Student: The target is an autophagy-related protein: MAKSSFKQEHDLEKRRAEASRIREKYTDRIPVIVEKAERSDIPNIDKKKYLVPADLTVGQFVYVIRKRIKLSAEKAIFIFVDNVLPPTGAIMSSIYDEKKDEDGFLYVTYSGENTFGDLNLV

The starting nanobody is: QVQLVETGGGLVQPGGSLRLSCTASGFTISNHIMNWVRQAPGKGLEWLSGIIGSGGITYYADSVKGRFTISRDNAKNTLYLQMNSLQPDDTAVYFCAKKEITLSGDIISPKFDIWGQGTQVTVSS

This is the structural model for those sequences.
Amino acid sequence: MAKSSFKQEHDLEKRRAEASRIREKYTDRIPVIVEKAERSDIPNIDKKKYLVPADLTVGQFVYVIRKRIKLSAEKAIFIFVDNVLPPTGAIMSSIYDEKKDEDGFLYVTYSGENTFGDLNLV
Amino acid sequence: QVQLVETGGGLVQPGGSLRLSCTASGFTISNHIMNWVRQAPGKGLEWLSGIIGSGGITYYADSVKGRFTISRDNAKNTLYLQMNSLQPDDTAVYFCAKKEITLSGDIISPKFDIWGQGTQVTVSS
């Protein structure tokens, strides 16, 4: 996992304790860390940690991120989990169950750019 | 004064089509998550479809996928539901609703905060 500032700022024991505390107190939510992709020009997010309802879709979560970074309506945003673009209809708790980190957080990066590996020849 | 007003309901035969409209006043639908929800006689609310923001990301309940299409006209501040292949069990009052997603501290909380009055759709031979 490259260069998560959240992981750099907090050691594993503290992150694991925090994720566990969140899951115990908010049983219908998942703990998610949102960070900007390293080489994207998209605006920075001022808040990294979110307690996301289990049934929220990826698309609805993208809506939250767009509002937080004040991204204008015409600009694109993409989110990635393990460098993979999840479907917009996917349920955040399903992604969490499959892709959560060892510390108990789901790590999400956002970018204004899609990857070249995702280029469809249309 | 924020308001949603549904129109376009009515009586239709099985297999028929209807298009519902929902006009917003007091806010701009393109900045929000807009939804269609129905309530059949004697039943609870059933979420049908949603559309998010300027990207036009759309979602459908399994019960209506392939038959219903959500869309919007931002210039008219109007949400639509095109309903095809209607069957008697689609009979219900149809509402449009705005979903707000609030953030308090770290906590994301979705809530339907503005509802229309509803429009009746009756599918009967």
């Amino acid at each position: 996992m490259a260069k998560s500032s959240f992981k750099q700022e907090h050691d594993l024991e503290k992150r694991r304790a925090e994720a566990s505390r969140i899951r115990e107190k908010y049983t219908d939510r998942i703990p998610v860390i949102v960070e900007k992709a390293e080489r994207s020009d998209i605006p920075n997010i001022d808040k990294k940690k979110y307690l996301v309802p289990a049934d929220l879709t990826v698309g609805q979560f993208v809506y939250v991120i767009r509002k937080r970074i004040k991204l204008s309506a015409e600009k694109a945003i993409f989110i990635f989990v393990d460098n993979v673009l999840p479907p917009t209809g996917a349920i955040m708790s399903s992604i969490y169950d499959e892709k959560k980190d060892e510390d108990g957080f789901l790590y999400v990066t956002y970018s204004g750019e899609n990857t070249f590996g995702d280029l469809n020849l249309v | 004064q924020v308001q949603l007003v549904e129109t376009g309901g009515g009586l239709v035969q099985p297999g028929g089509s209807l298009r519902l409209s929902c006009t917003a006043s007091g806010f701009t639908i393109s900045n929000h998550i807009m939804n269609w929800v129905r309530q059949a006689p004697g039943k609870g609310l059933e979420w049908l479809s949603g559309i998010i923001g300027s990207g036009g990301i759309t979602y459908y309940a399994d019960s209506v996928k392939g038959r219903f299409t959500i869309s919007r006209d931002n210039a008219k501040n109007t949400l639509y539901l095109q309903m095809n292949s209607l069957q008697p069990d689609d009979t219900a009052v149809y509402f449009c609703a705005k979903k707000e997603i609030t953030l308090s501290g770290d906590i994301i909380s979705p809530k339907f905060d503005i509802w229309g009055q509803g429009t009746q759709v009756t599918v009967s031979s």

How does it sit?

Tutor: All structures and outcomes here are computed, not measured. Numbering runs sequentially along each chain. The binder's CDR3 pairs with a target strand at Leu51, with salt bridges to target Lys47 and Lys49 alongside. CDR1 and CDR2 meet the helix carrying target Tyr63.

Student: Binder Leu103 touches target Lys47, Tyr50 and Arg68; binder Ile108 touches target Tyr50, Pro53, Phe61 and Val64. What happens with Leu103 to Tyr and Ile108 to Leu?

Tutor: Predicted binding stays put, so the start remains the working design. Tyrosine hydrogen-bonds to target Val64's backbone and leucine keeps the hydrophobic contacts, but losses at target Arg29 may offset any gain.

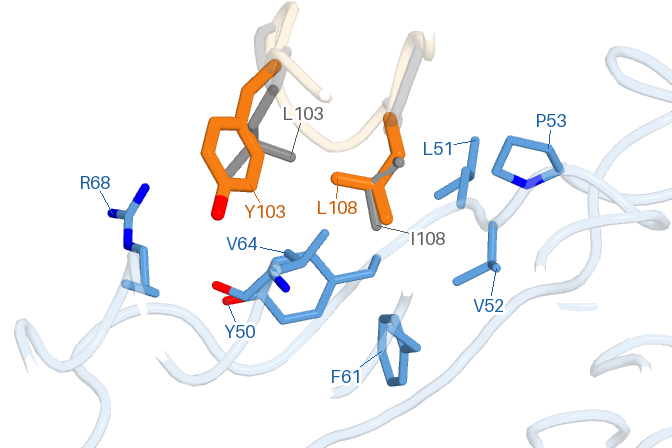
Leu103 to Tyr and Ile108 to Leu near target Tyr50 and Val64, with old side chains gray, new ones orange and target residues blue. These views use one predicted model apiece and draw its polar contacts as dashes; only those that persist from model to model count as bonds in the text.

Student: Binder Asp106 pairs with target Lys47 and Lys49, and binder Ser109 hydrogen-bonds to target Arg29. Is Asp106 to Gly with Ser109 to Thr beneficial?

Tutor: No, it is predicted to be detrimental. Threonine keeps the hydrogen bond and glycine the backbone pairing, so the missing salt bridges are the likely cost.

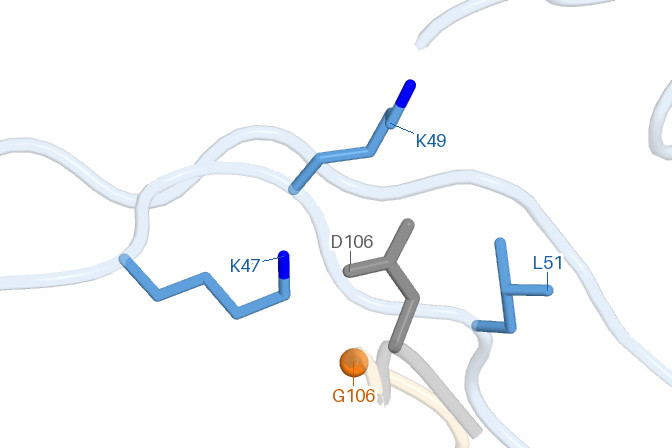
Asp106 to Gly beside target Lys47, Lys49 and Leu51.

Student: Binder Tyr59 contacts target Thr57, Thr88 and Gly89, while binder Glu100 pairs with target Lys67. Up, down or flat after Tyr59 to Leu, Glu100 to Asp and Ile108 to Val?

Tutor: Flat, as modelled. Leucine keeps only target Thr57, but aspartate preserves the salt bridge and valine the strand pairing, which may suffice.

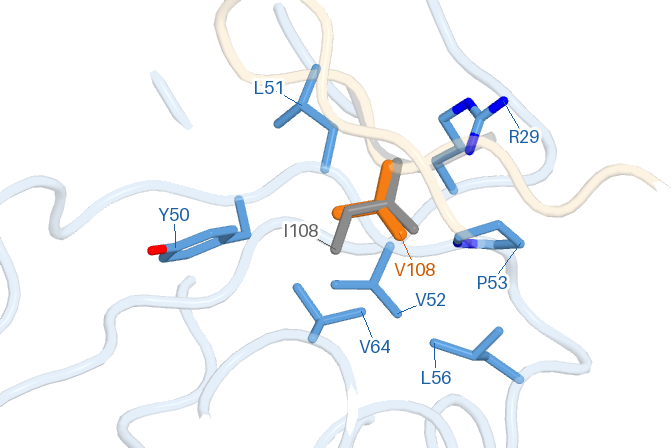
Ile108 to Val near target Tyr50, Val52 and Pro53.

Student: Binder Lys99 grazes target Gln60, and binder Pro110 rests on target Pro53. Do Lys99 to Gly and Pro110 to Phe destabilize the association?

Tutor: No, predicted stability is about the same. Phenylalanine reaches target Leu56 and Gln60, perhaps compensating as binder Glu100 loses its salt bridge.

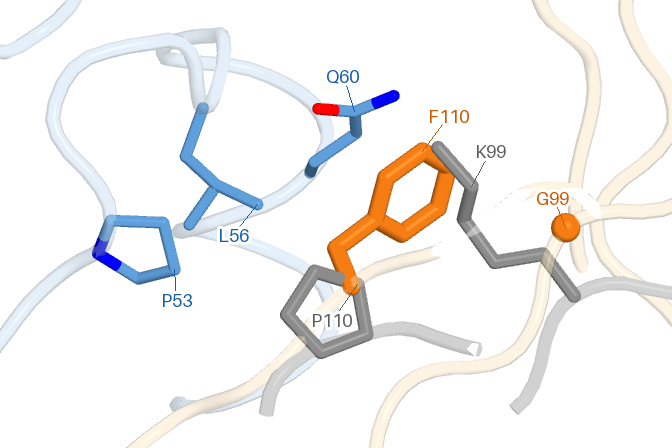
Lys99 to Gly and Pro110 to Phe near target Pro53, Leu56 and Gln60.

Student: Binder Ile52 and Ile101 both lie against target Gln60 and Tyr63. What happens with Ile52 to Leu, Ile101 to Pro and Ile108 to Leu?

Tutor: Predicted binding falls sharply, leaving no reliable pose. Leu108 is tolerated in an earlier design, so suspicion falls on the other mutations; proline could distort CDR3.

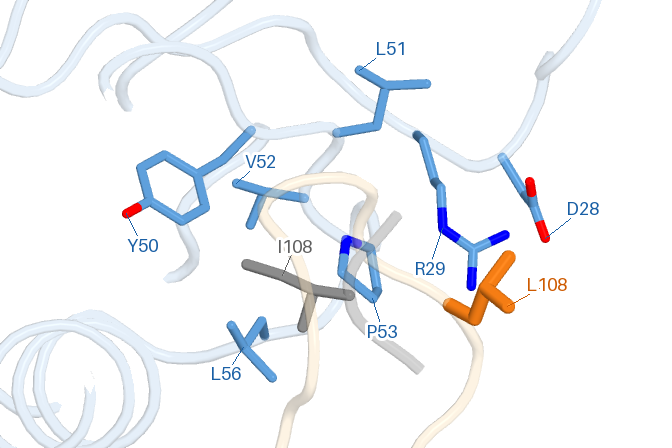
Ile108 to Leu, overlaid on the earlier pose, near target Tyr50 and Pro53.

Student: Binder Gly55 has no lasting target contact. Can Gly55 to Tyr be regarded as beneficial?

Tutor: Yes, the prediction improves, and Tyr55 joins the working design. It brushes target Arg66 and the stretch from Ala73 to Ala76. The large ring may extend the interface, though such light contacts explain little.

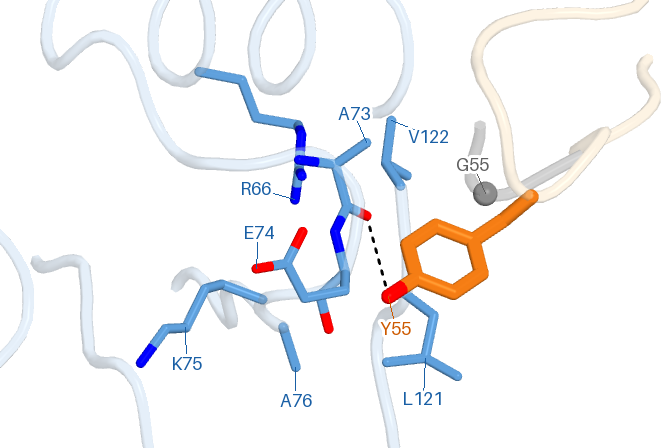
Gly55 to Tyr beside target Arg66 and Ala73 through Ala76.

Student: Binder Ile101 now touches target Gln60 and Val64. Up, down or flat after Ile101 to His?

Tutor: Far down in the prediction, with no dependable placement. A polar ring probably fits poorly where a branched hydrocarbon meets the helix.

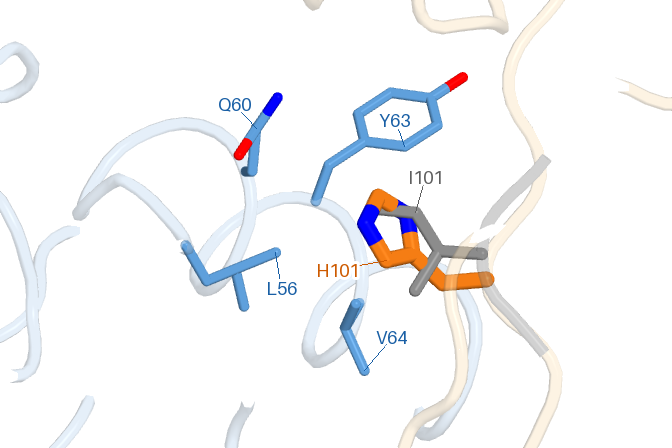
Ile101 to His near target Gln60, Tyr63 and Val64.

Student: Binder Ile52 leans on target Gln60 and Tyr63. Does Ile52 to Thr make the association less stable?

Tutor: Yes, it is predicted to be less stable. The smaller, polar threonine only skims target Gly59 and Gln60, suggesting that hydrophobic reach to Tyr63 matters.

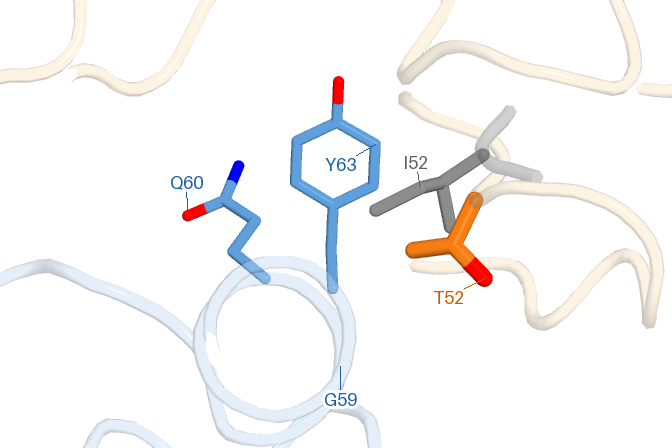
Ile52 to Thr near target Gly59, Gln60 and Tyr63.

Student: What happens with Tyr55 to Gly and Glu100 to Thr, replacing the ring near target Arg66 and the charge paired with target Lys67?

Tutor: Expected binding decreases greatly. Neither replacement holds a target contact. Undoing the tyrosine gain probably contributes, and the lost salt bridge may add to it.

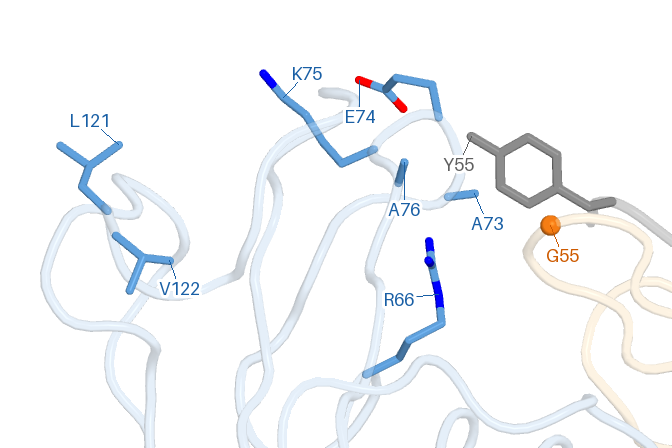
Tyr55 to Gly beside target Arg66 and Ala73.

Student: Binder Asn31 grazes target Tyr63, binder Gly105 grazes target Lys47, and binder Asp106 bridges target Lys47 and Lys49. Are Asn31 to Val, Gly105 to Ser and Asp106 to Glu beneficial together?

Tutor: No, they are detrimental as modelled. Valine and serine stay peripheral, while glutamate bridges only to target Lys49. Side-chain length may matter as well as charge.

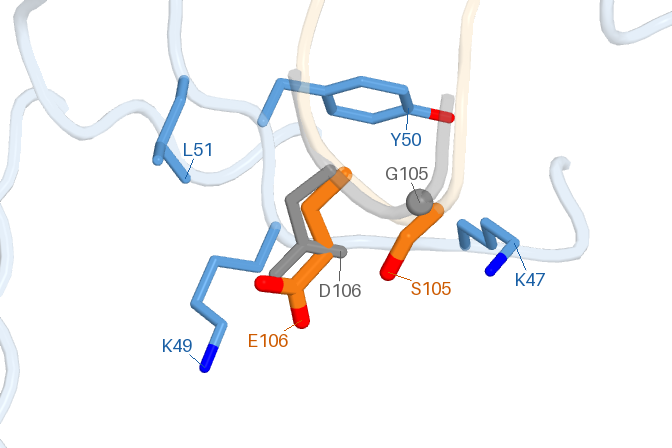
Asp106 to Glu and Gly105 to Ser near target Lys47 and Lys49.

Student: Binder Ile33 sits against target Tyr63. Up, down or flat after Ile33 to Thr?

Tutor: Predicted binding is sharply down, and the pose becomes uncertain. As at binder position 52, this aromatic ring seems to need a larger, nonpolar partner.

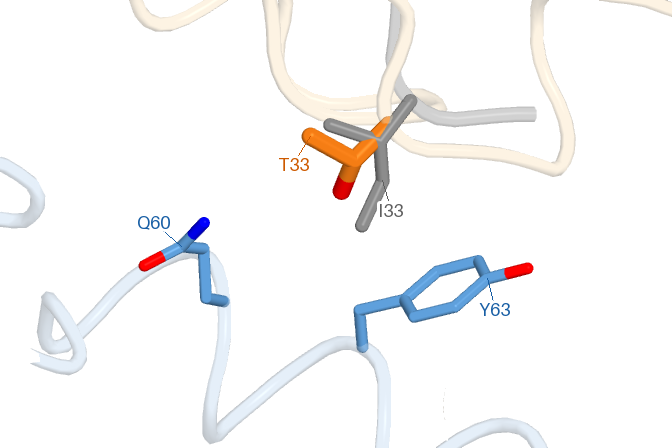
Ile33 to Thr beside target Gln60 and Tyr63.

Student: Binder Leu103 still touches target Lys47, Tyr50 and Arg68. Does Leu103 to Asn loosen the association?

Tutor: Yes, computed stability drops. Asparagine merely brushes target Arg68. Though similar in size, its amide probably cannot replace leucine against an aromatic ring and the hydrocarbon stems of basic residues.

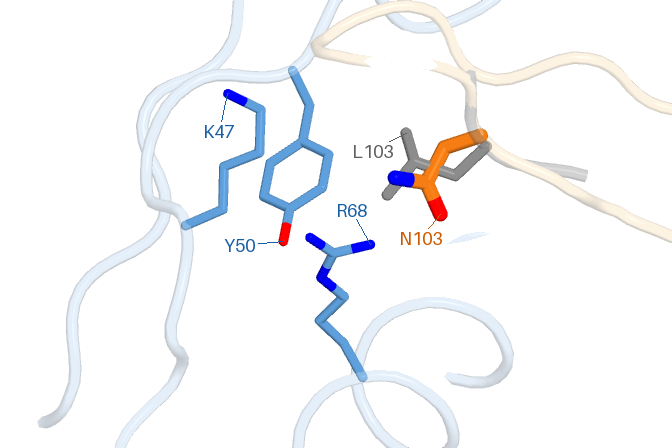
Leu103 to Asn among target Lys47, Tyr50 and Arg68.

Student: Binder Leu103 and Gly105 border that basic patch, and binder Tyr55 lies near target Arg66. What happens with Tyr55 to Gly, Leu103 to Glu and Gly105 to Asp?

Tutor: Predicted binding decreases steeply, although Glu103 forms salt bridges with target Lys47 and Arg68. These may not repay stripping water from a charge and losing Tyr55, but the mutations' effects cannot be separated.

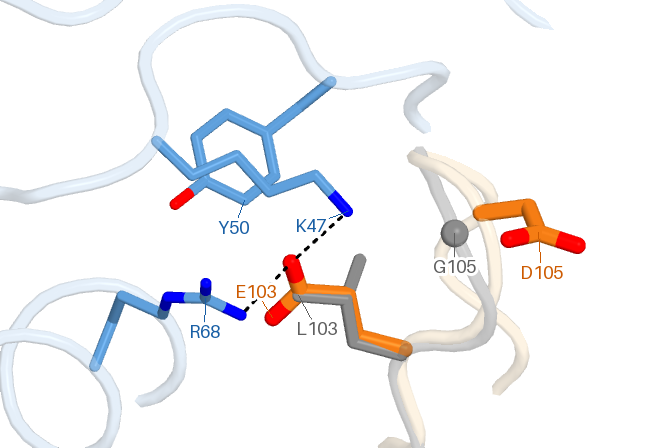
Leu103 to Glu and Gly105 to Asp near target Lys47, Tyr50 and Arg68.

Student: Binder Tyr59 now contacts target Gly59, Thr88 and Gly89, while binder Ser109 hardly reaches target Arg29. Is Tyr59 to His with Ser109 to Thr beneficial?

Tutor: Yes, a benefit is predicted, and both enter the working design. Histidine rests on target Thr88, threonine hydrogen-bonds to target Arg29, and binder Ile52 gains contact with target Gly59. Either mutation could be responsible.

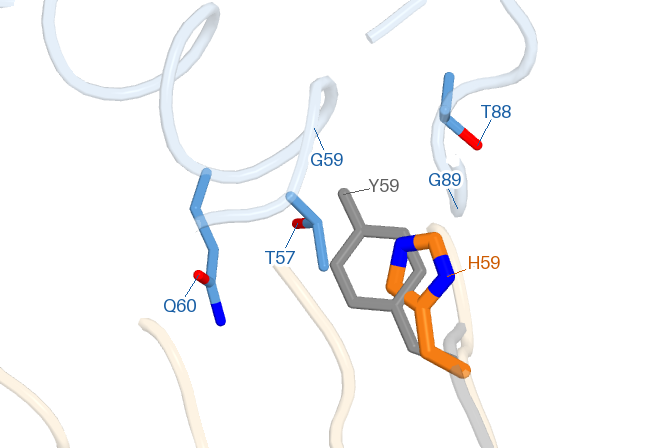
Tyr59 to His near target Thr57, Gly59 and Thr88.

Student: Binder Lys99 still grazes target Gln60, and binder Asp106 holds both target lysines. Up, down or flat after Lys99 to His and Asp106 to Trp?

Tutor: Far down, by prediction, without a trustworthy pose. Tryptophan cannot form those salt bridges and may crowd the strand, though histidine could contribute.

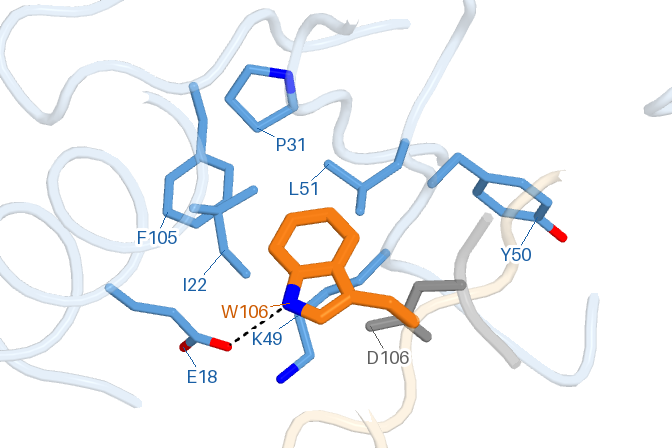
Asp106 to Trp near target Lys49, Tyr50 and Leu51.

Student: Binder Ile57, Lys99 and Pro110 meet target Thr88, Gln60 and Pro53, respectively. Do Ile57 to Met, Lys99 to Leu and Pro110 to Ala destabilize the association?

Tutor: No, predicted stability rises, and the working design takes all three. Methionine spans target Gly59 and Thr88, leucine settles against target Gln60, and alanine touches only lightly. Added packing around the helix plausibly outweighs the hydrogen bonds lost by binder Asn31 and Ser54.

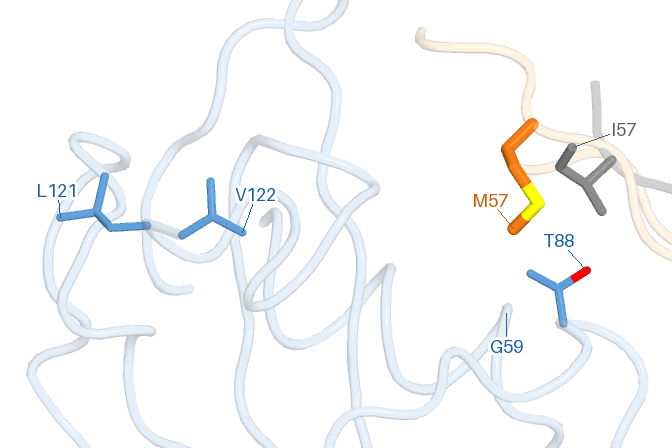
Ile57 to Met beside target Gly59 and Thr88.

Student: Binder Tyr55 now presses on target Arg66 and Ala73, while binder Gly105 skims target Lys47. What happens with Tyr55 to Phe and Gly105 to Trp?

Tutor: Modelled binding decreases. Phenylalanine keeps only target Ala73, tryptophan adds no firm contact, and binder Asp106 loses its bridge to target Lys47. The missing hydroxyl or the added bulk could explain it.

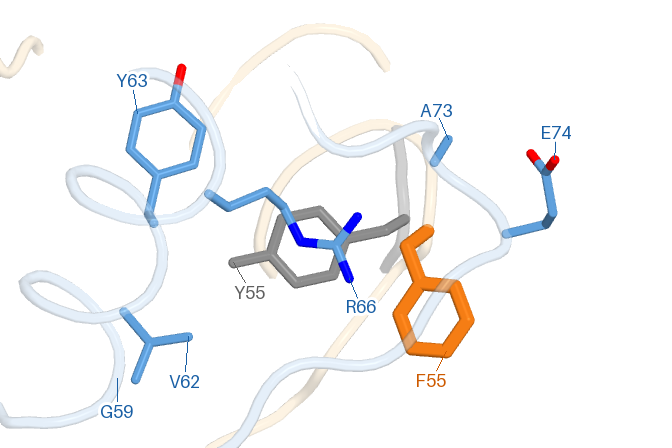
Tyr55 to Phe near target Arg66 and Ala73.

Student: Binder Ile107 lies against target Tyr26 and Leu51, with binder Tyr55 placed as before. Are Tyr55 to Asp and Ile107 to Met beneficial?

Tutor: No, they are predicted to be strongly detrimental. With no reliable pose, contacts cannot explain why, though both mutations could disrupt packing.

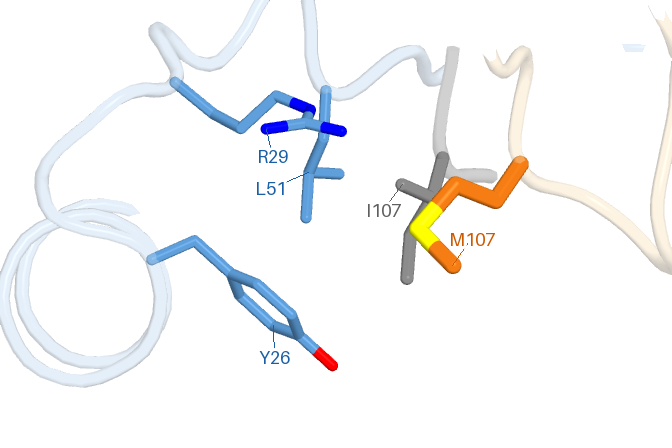
Ile107 to Met, overlaid on the earlier pose, near target Tyr26, Arg29 and Leu51.

Student: Which design is best overall?

Tutor: The one carrying Tyr55, Met57, His59, Leu99, Thr109 and Ala110, which has a confident interface and is predicted to bind far better than the start: QVQLVETGGGLVQPGGSLRLSCTASGFTISNHIMNWVRQAPGKGLEWLSGIIGSYGMTHYADSVKGRFTISRDNAKNTLYLQMNSLQPDDTAVYFCAKLEITLSGDIITAKFDIWGQGTQVTVSS

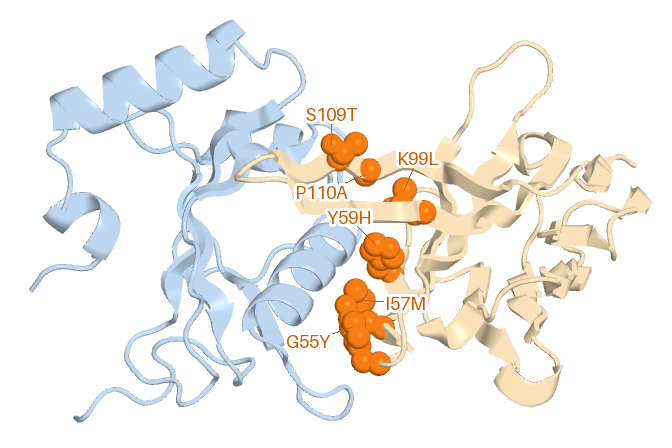
The final complex, with the target pale blue, the binder pale orange and changed side chains as orange spheres.

Student: What does this target want from a binder?

Tutor: The predictions favor hydrophobic side chains at binder positions 33, 52 and 101 against the target's Tyr63 helix, and leucine at 103 against target Tyr50 and Arg68. They favor binder Asp106 between target Lys47 and Lys49, followed by aliphatic residues at 107 and 108, with backbone pairing to target Leu51 intact. On the binder, Tyr55 helps by itself, whereas His59 with Thr109, and Met57 with Leu99 and Ala110, are supported only as groups. The predictions argue against polar replacements at the hydrophobic positions and, less directly, against replacing Asp106 or Tyr55.